Side-chain changes in a minibinder against 6-carboxy-5,6,7,8-tetrahydropterin synthase

The target is bacterial 6-carboxy-5,6,7,8-tetrahydropterin synthase.

Target sequence: MYISTKRFTGYPCTHRQWRDEGHCRFVHGYSREFSFWFKAKTLDEKGWVMDFGGFKEFKTFLDDTFDHTFLANADDPELPLFEEMHKKGIVKLRVLESVGMEGTSKFLHQKMNEYLDKKTGGRVYCFRVETRENEKNSGLYEEDKSGFSAV

Starting binder sequence: GEIEGVTYLFSTMRLELQDSGDYEGVVDSENGDLIFRVYFDEEKDKYVAELANPSDAYSVEVMDLNVWPSGDEVFANIFIVIRRRRPQ

Predicted structure:
């Protein structure tokens, strides 16, 4: 089993944890970073797990989702206000099922594997995602796929 | 009728050039496939998306659209709001 990694950096975005009774209920921001762990049973013809120059479409998805955006939970009661702010050009709204680091990692695990299935026909699998909010804190999501445990 | 539910979707579409010169993109949703006609609006100086298969049961508002080339393909990231209506 071969493993390789890719990190995407420089994603200044804001969010709030609307259920939090403390400071996290206020809109606040981090420059988020996303790390992906890939595995494959075989290398490609160049001896790689994945050509990292081949992530242009996925990078554009990350840019549109996390670059200078405001991330709101799908169940946030203030979504009508945030829609108005978006229409007025005050925020670039994106709505996610979870806006925290762990939930973002699960979301990106799904999106990366959808992308990899299309690009590699299932040869490459992403088994781990990390979303980092700052130097001290991150959230991870791991999910293995049964066909990748042994060759 | 009255709005009974709201869904927010952000999706990437691979655009297919049509004989008309417009693009077509598809978003998979809980209400089935949403088919968008995507074209460059000369007056607005930007791409726009319009729903090609509307339904009485819901409305679709396009909140944001980013069209970008990648090699021989064209893609769009689209942010939409789906508002489901109660039957009359």
């Amino acid at each position: 089993m071969y493993i390789s990694t890719k990190r995407f950096t420089g994603y200044p975005c804001t969010h709030r944890q609307w259920r939090d009774e403390g400071h996290c209920r206020f809109v606040h921001g981090y420059s988020r970073e996303f790390s992906f762990w890939f595995k494959a049973k075989t290398l490609d013809e160049k001896g790689w797990v994945m050509d990292f120059g081949g992530f242009k479409e996925f990078k554009t998805f990350l840019d549109d989702t996390f670059d200078h955006t405001f991330l709101a939970n799908a169940d946030d009661p203030e979504l009508p206000l945030f829609e108005e702010m978006h229409k007025k050009g005050i925020v670039k709204l994106r709505v996610l099922e979870s806006v925290g680091m762990e939930g973002t990692s699960k979301f990106l695990h799904q999106k990366m594997n959808e992308y990899l299935d299309k690009k590699t026909g299932g040869r490459v699998y992403c088994f781990r995602v990390e979303t980092r909010e700052n130097e001290k804190n991150s959230g991870l999501y791991e999910e293995d796929k049964s066909g990748f445990s042994a060759v | 009728g009255e709005i009974e539910g709201v869904t927010y979707l952000f999706s990437t579409m691979r655009l297919e050039l049509q004989d008309s010169g417009d693009y077509e993109g598809v978003v998979d949703s809980e209400n089935g496939d949403l088919i968008f006609r995507v074209y460059f609006d000369e007056e607005k100086d930007k791409y726009v998306a319009e729903l090609a298969n509307p339904s009485d049961a819901y409305s679709v508002e396009v909140m944001d659209l980013n069209v970008w080339p990648s090699g021989d393909e064209v893609f769009a990231n689209i942010f939409i709001v789906i508002r489901r209506r109660r039957p009359q």

All structures and outcomes described here are computed predictions, plausible but not verified by measurement.

1. What does N31V do in a loop of the binder? Result: The predicted stability of the complex is about the same. Neither the polar asparagine nor the nonpolar valine makes lasting contact with the target, which probably explains why the difference in chemistry goes unnoticed. The starting sequence remains the working design.

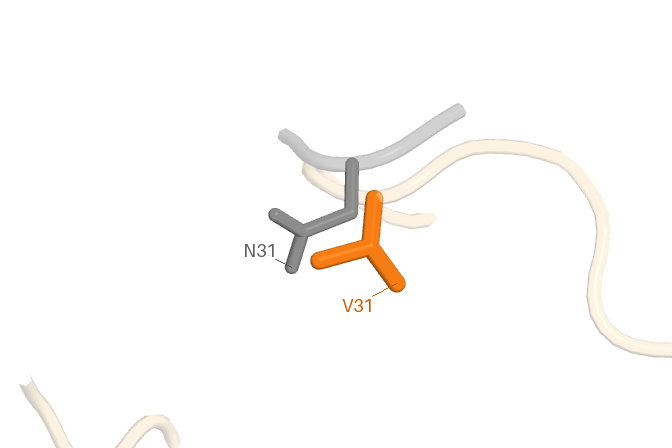
Binder change N31V, with the old side chain in gray and the new one in orange; target residues, blue in other close-ups, are too distant to appear. Throughout, dashed lines are the polar contacts of just the one model drawn; some don't hold up in repeat predictions, and the text doesn't count them.

2. How does T12M, in the binder's first strand, affect the complex? Result: It is predicted to stabilize it. Threonine only grazes target F61, whereas methionine lies against target E57, F61 and Y115. The longer, flexible, nonpolar side chain seems able to reach an aromatic patch that threonine leaves mostly uncovered. Contacts also form elsewhere, including one between binder N77 and target F61. T12M joins the working design.

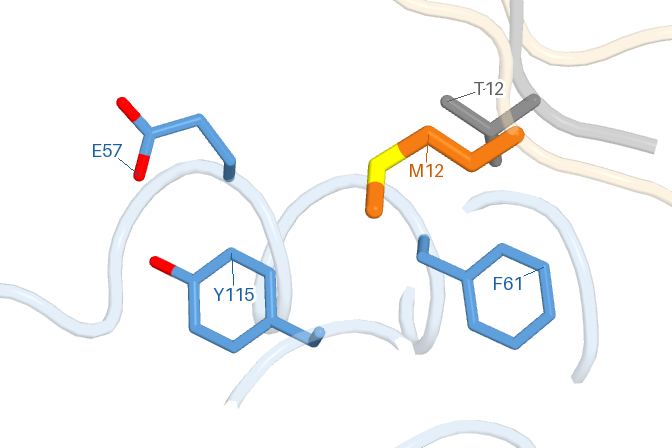
Binder change T12M with target E57, F61 and Y115.

3. What follows from F10I, on the same strand? Result: This variant is a far better predicted binder. Isoleucine keeps phenylalanine's contacts with target F61 and R94 and its backbone hydrogen bond to target K111, but exchanges target D64 and T65 for F107. Binder D64 and F79 also settle against target R94. A compact, branched side chain, well suited to a strand, may fit this hydrophobic spot better than a ring that extends toward polar residues. F10I is carried forward.

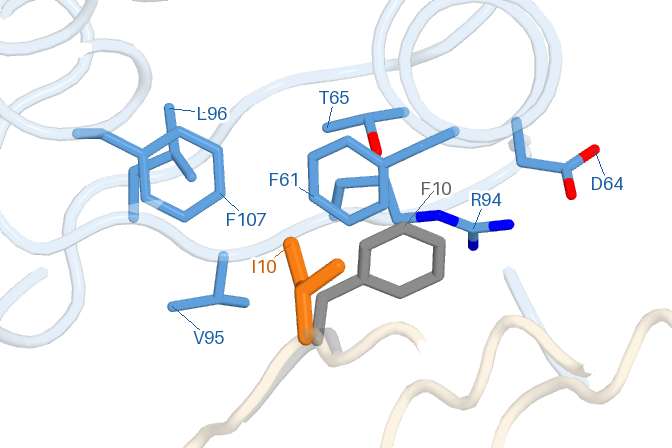
Binder change F10I among target residues including F61, D64, T65, R94 and F107.

4. What is the effect of D56E, in a binder loop? Result: Predicted binding is essentially unchanged. Glutamate keeps the negative charge and adds a little length, but like aspartate it finds no steady partner on the target. The working design keeps D56.

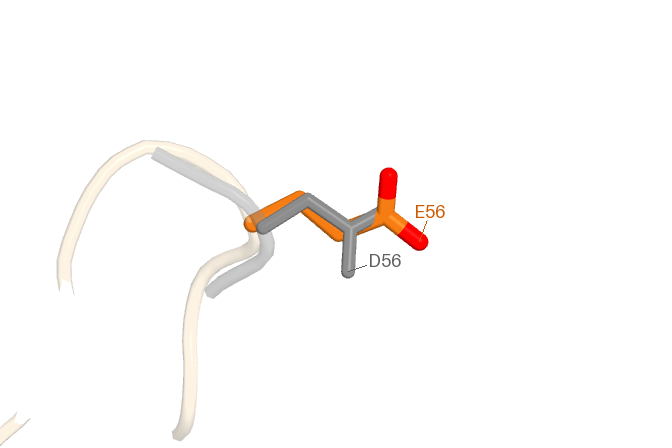
Binder change D56E, with no target residue near enough to be drawn.

5. How does the design fare with Y8T, in the first strand? Result: The change is predicted to destabilize the complex greatly. Tyrosine rests against target L79, E83 and V95 and forms a hydrogen bond with E83; threonine retains only the V95 contact. Although threonine also has a hydroxyl group, it appears too short to reach the glutamate or cover the surface that the ring does. Y8 stays.

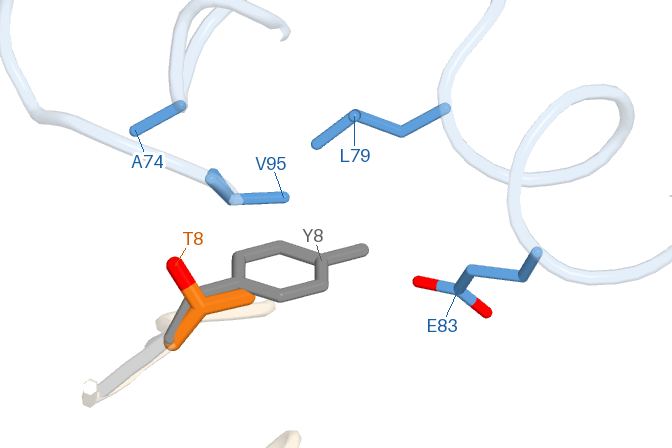
Binder change Y8T with target A74, L79, E83 and V95.

6. What happens with M63L, in the binder's sixth strand? Result: The variant is neither a better nor a poorer predicted binder. Methionine lies along target E83, H86 and K87. Leucine keeps the E83 contact and the backbone hydrogen bond to H86, but gives up the remaining packing. That packing may contribute little, or a new hydrogen bond from binder N77 to the backbone of target T60 may offset its loss. The working design keeps M63.

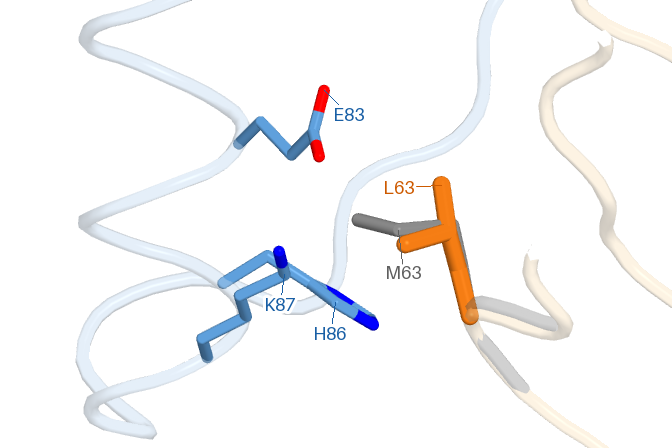
Binder change M63L beside target E83, H86 and K87.

7. What does F79S do in the binder's seventh strand? Result: It gives a poorer predicted binder. Phenylalanine covers L93, R94 and V95 on a target strand, while serine holds no lasting contact. Binder M63 moves its packing from target E83 and K87 toward L93, evidently without making up the difference. The small, polar serine probably leaves a largely nonpolar surface poorly covered. F79 is retained.

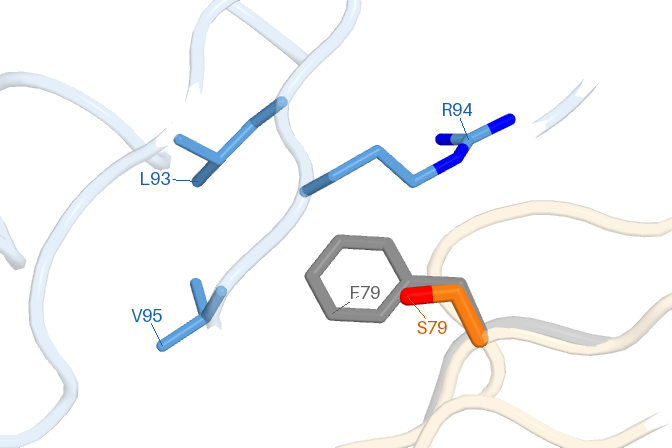
Binder change F79S with target L93, R94 and V95.

8. How does the complex respond to M12R, in the first strand? Result: Arginine is predicted to destabilize it. The new side chain forms a salt bridge with target E57, but methionine's packing against target E57, F61 and Y115 disappears. Together with the threonine comparison, this suggests that covering the aromatic residues matters more here than length alone or an added charge pair. The working design keeps M12.

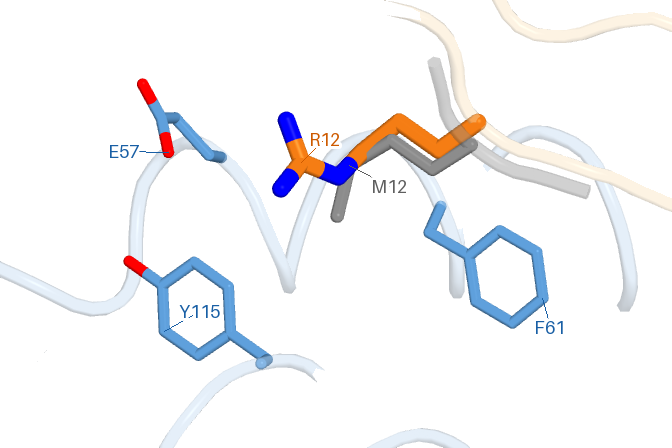
Binder change M12R near target E57, F61 and Y115.

9. What comes of Y8I, also in the first strand? Result: The variant is a much poorer predicted binder. Isoleucine touches target A74 and V95, but loses tyrosine's contacts with L79 and E83, including the hydrogen bond. Binder M12 also parts from target E57. Since both threonine and isoleucine fare badly, the position seems to need tyrosine's reach, though these variants do not separate the value of the ring from that of its hydroxyl. Y8 stays.

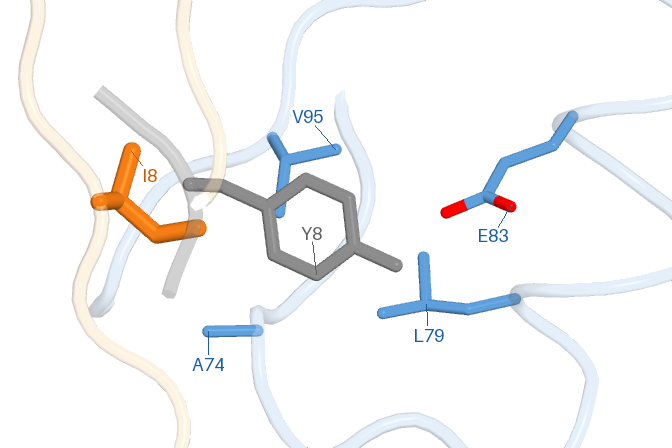
Binder change Y8I with target A74, L79, E83 and V95.

10. What is the outcome of N77R, in the seventh strand? Result: A large destabilization of the complex is predicted. Both side chains lie against target F61 and D64, but arginine loses asparagine's hydrogen bond to that aspartate and brings a positive charge close to target R94. Binder D64 also stops packing against R94. Charge repulsion and extra bulk are likely causes, so a nearby acidic residue is not enough reason to choose arginine. N77 is kept.

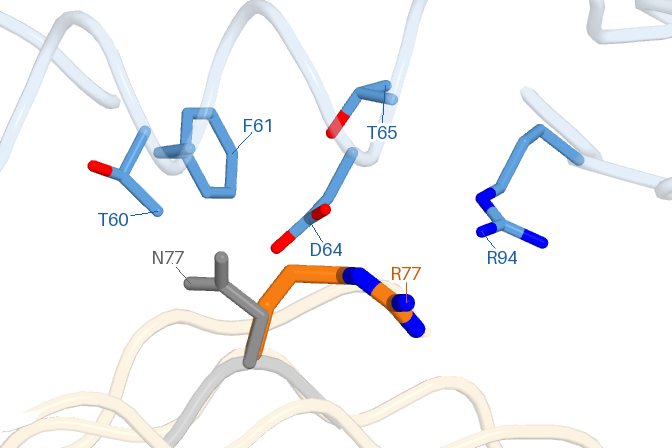
Binder change N77R among target T60, F61, D64, T65 and R94.

11. How does R14W, further along the first strand, compare? Result: It is predicted to stabilize the complex. Arginine has no steady target contact, whereas tryptophan lies against target E57, Y115, K118 and K119. Its broad, uncharged ring plausibly suits the tyrosine and the hydrocarbon stems of the lysines, whose charges could repel arginine. Binder M12 trades target E57 for F58 and K111, and binder W68 gains a hydrogen bond to target D64. R14W enters the working design.

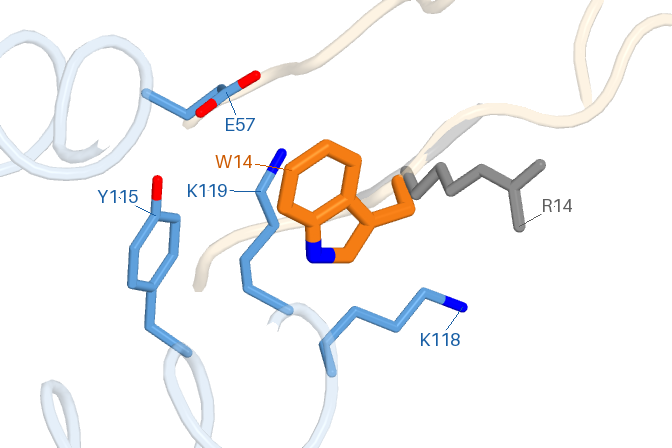
Binder change R14W with target E57, Y115, K118 and K119.

12. What happens when F79Y adds a hydroxyl group in the seventh strand? Result: The predicted stability of the complex holds about level. Tyrosine stays against target R94 but leaves L93 and V95, instead touching target D64 and hydrogen bonding to target T65. These new contacts may balance the losses. Set beside the serine variant, this suggests that a ring matters more than exactly where it rests. The working design keeps F79.

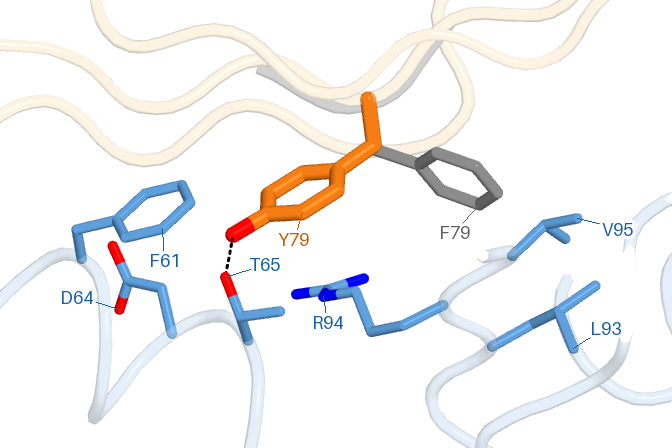
Binder change F79Y among target F61, D64, T65, L93, R94 and V95.

13. What does M63Q do in the sixth strand? Result: It yields a comparable predicted binder. Glutamine replaces methionine's packing against target E83, H86 and K87 with a hydrogen bond to E83, and the salt bridge from binder E61 to target K87 is lost. The backbone hydrogen bond to target H86 persists with methionine, leucine and glutamine alike, which may explain this position's tolerance. M63 remains.

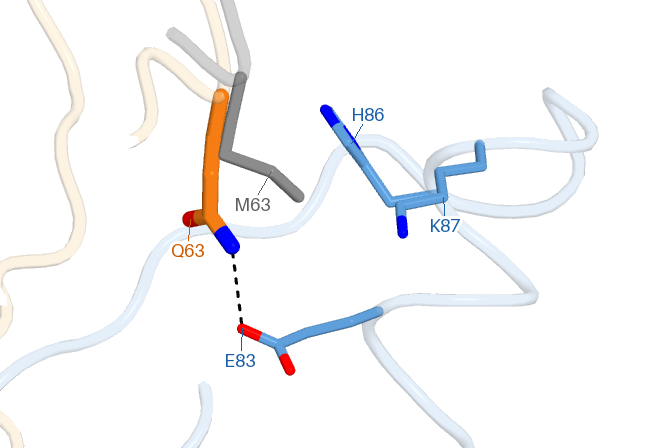
Binder change M63Q beside target E83, H86 and K87.

14. How does the design fare with W68Q, on the same strand? Result: The change is predicted neither to stabilize nor to destabilize the complex. Glutamine still touches target T60, but lacks tryptophan's packing and hydrogen bond with target D64. Binder N77 loses its hydrogen bond to that aspartate too. The contacts do not explain why these losses cost so little. The working design keeps W68.

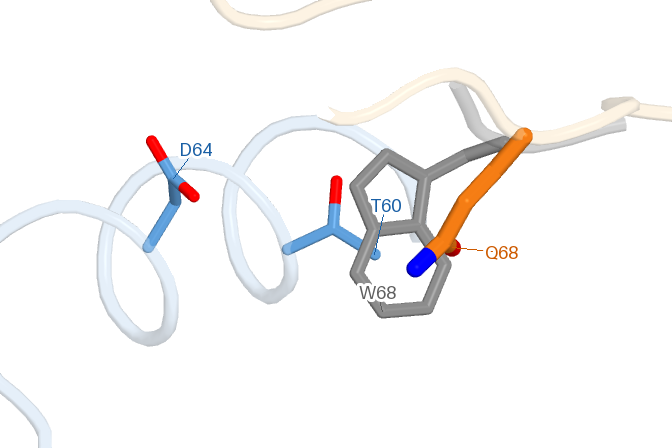
Binder change W68Q with target T60 and D64.

15. What follows from E61K, a charge reversal in the sixth strand? Result: Predicted binding stays about where it is. Binder E61 forms a salt bridge with target K87 but also sits near the negatively charged target E83, while lysine engages neither steadily. Removing an attraction and a repulsion together may leave little net effect. E61 is retained.

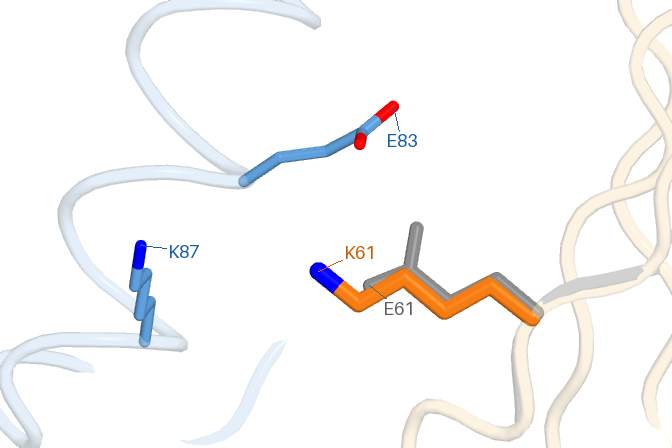
Binder change E61K near target E83 and K87.

16. What is the effect of W68F, which places a smaller ring in the sixth strand? Result: The variant is about as good a predicted binder as the working design. Phenylalanine preserves the packing against target T60 and D64 but cannot supply tryptophan's hydrogen bond; binder N66 forms one with that aspartate instead. As glutamine is also tolerated, tryptophan's particular chemistry seems dispensable here. The change is not carried forward.

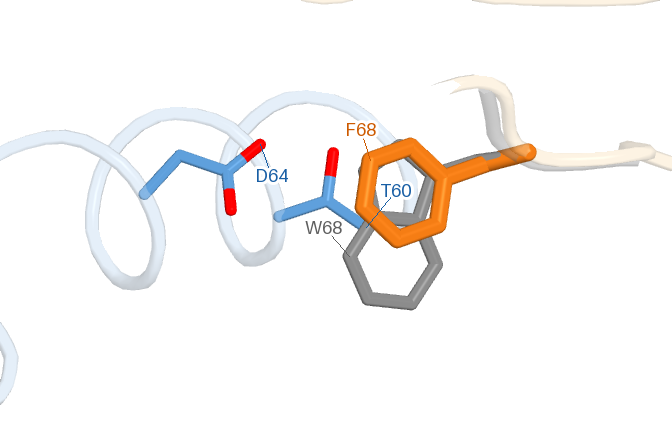
Binder change W68F with target T60 and D64.

17. How does S70Q, also in the sixth strand, affect the complex? Result: Its predicted stability is much the same. Serine touches target E57 and hydrogen bonds to it, whereas the longer glutamine only brushes target K56. Binder W68 also loses its packing against target D64. The serine's hydrogen bond may be worth little because water can take its place. The working design keeps S70.

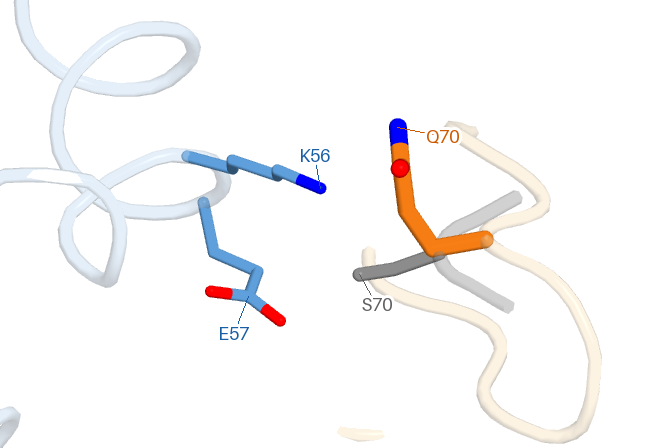
Binder change S70Q beside target K56 and E57.

The best design overall carries F10I+T12M+R14W. It is a far better predicted binder than the starting design, and its interface is modelled with confidence.

Final binder sequence: GEIEGVTYLISMMWLELQDSGDYEGVVDSENGDLIFRVYFDEEKDKYVAELANPSDAYSVEVMDLNVWPSGDEVFANIFIVIRRRRPQ

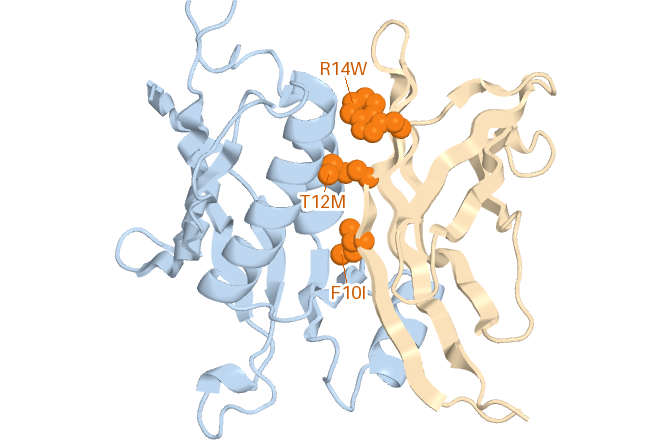
The whole final complex, with the target in pale blue, the binder in pale orange and the side chains of F10I+T12M+R14W as orange spheres.

For this target, the predictions favor a row of well-fitted, largely hydrophobic side chains along the binder's first strand. Position 8 favors tyrosine, which spans target L79 and V95 and hydrogen bonds to target E83. Position 10 favors isoleucine over phenylalanine, against target F61, R94 and F107. Position 12 favors a long nonpolar side chain, methionine, that reaches target F61 and Y115, and position 14 favors tryptophan's broad ring against target Y115, K118 and K119.

In the binder's seventh strand, the predictions favor a small, neutral hydrogen-bonding residue at position 77, where asparagine meets target D64, and an aromatic ring at position 79, beside target R94. Binder positions 61, 63, 68 and 70 touch the target but tolerate the substitutions tried, as do loop positions 31 and 56 away from the interface.

The changes to avoid, by these predictions, are short side chains at binder positions 8 and 79, and arginine at positions 12 and 77. At position 12, arginine's salt bridge does not appear to repay the lost packing, and at position 77 its charge lands close to that of target R94.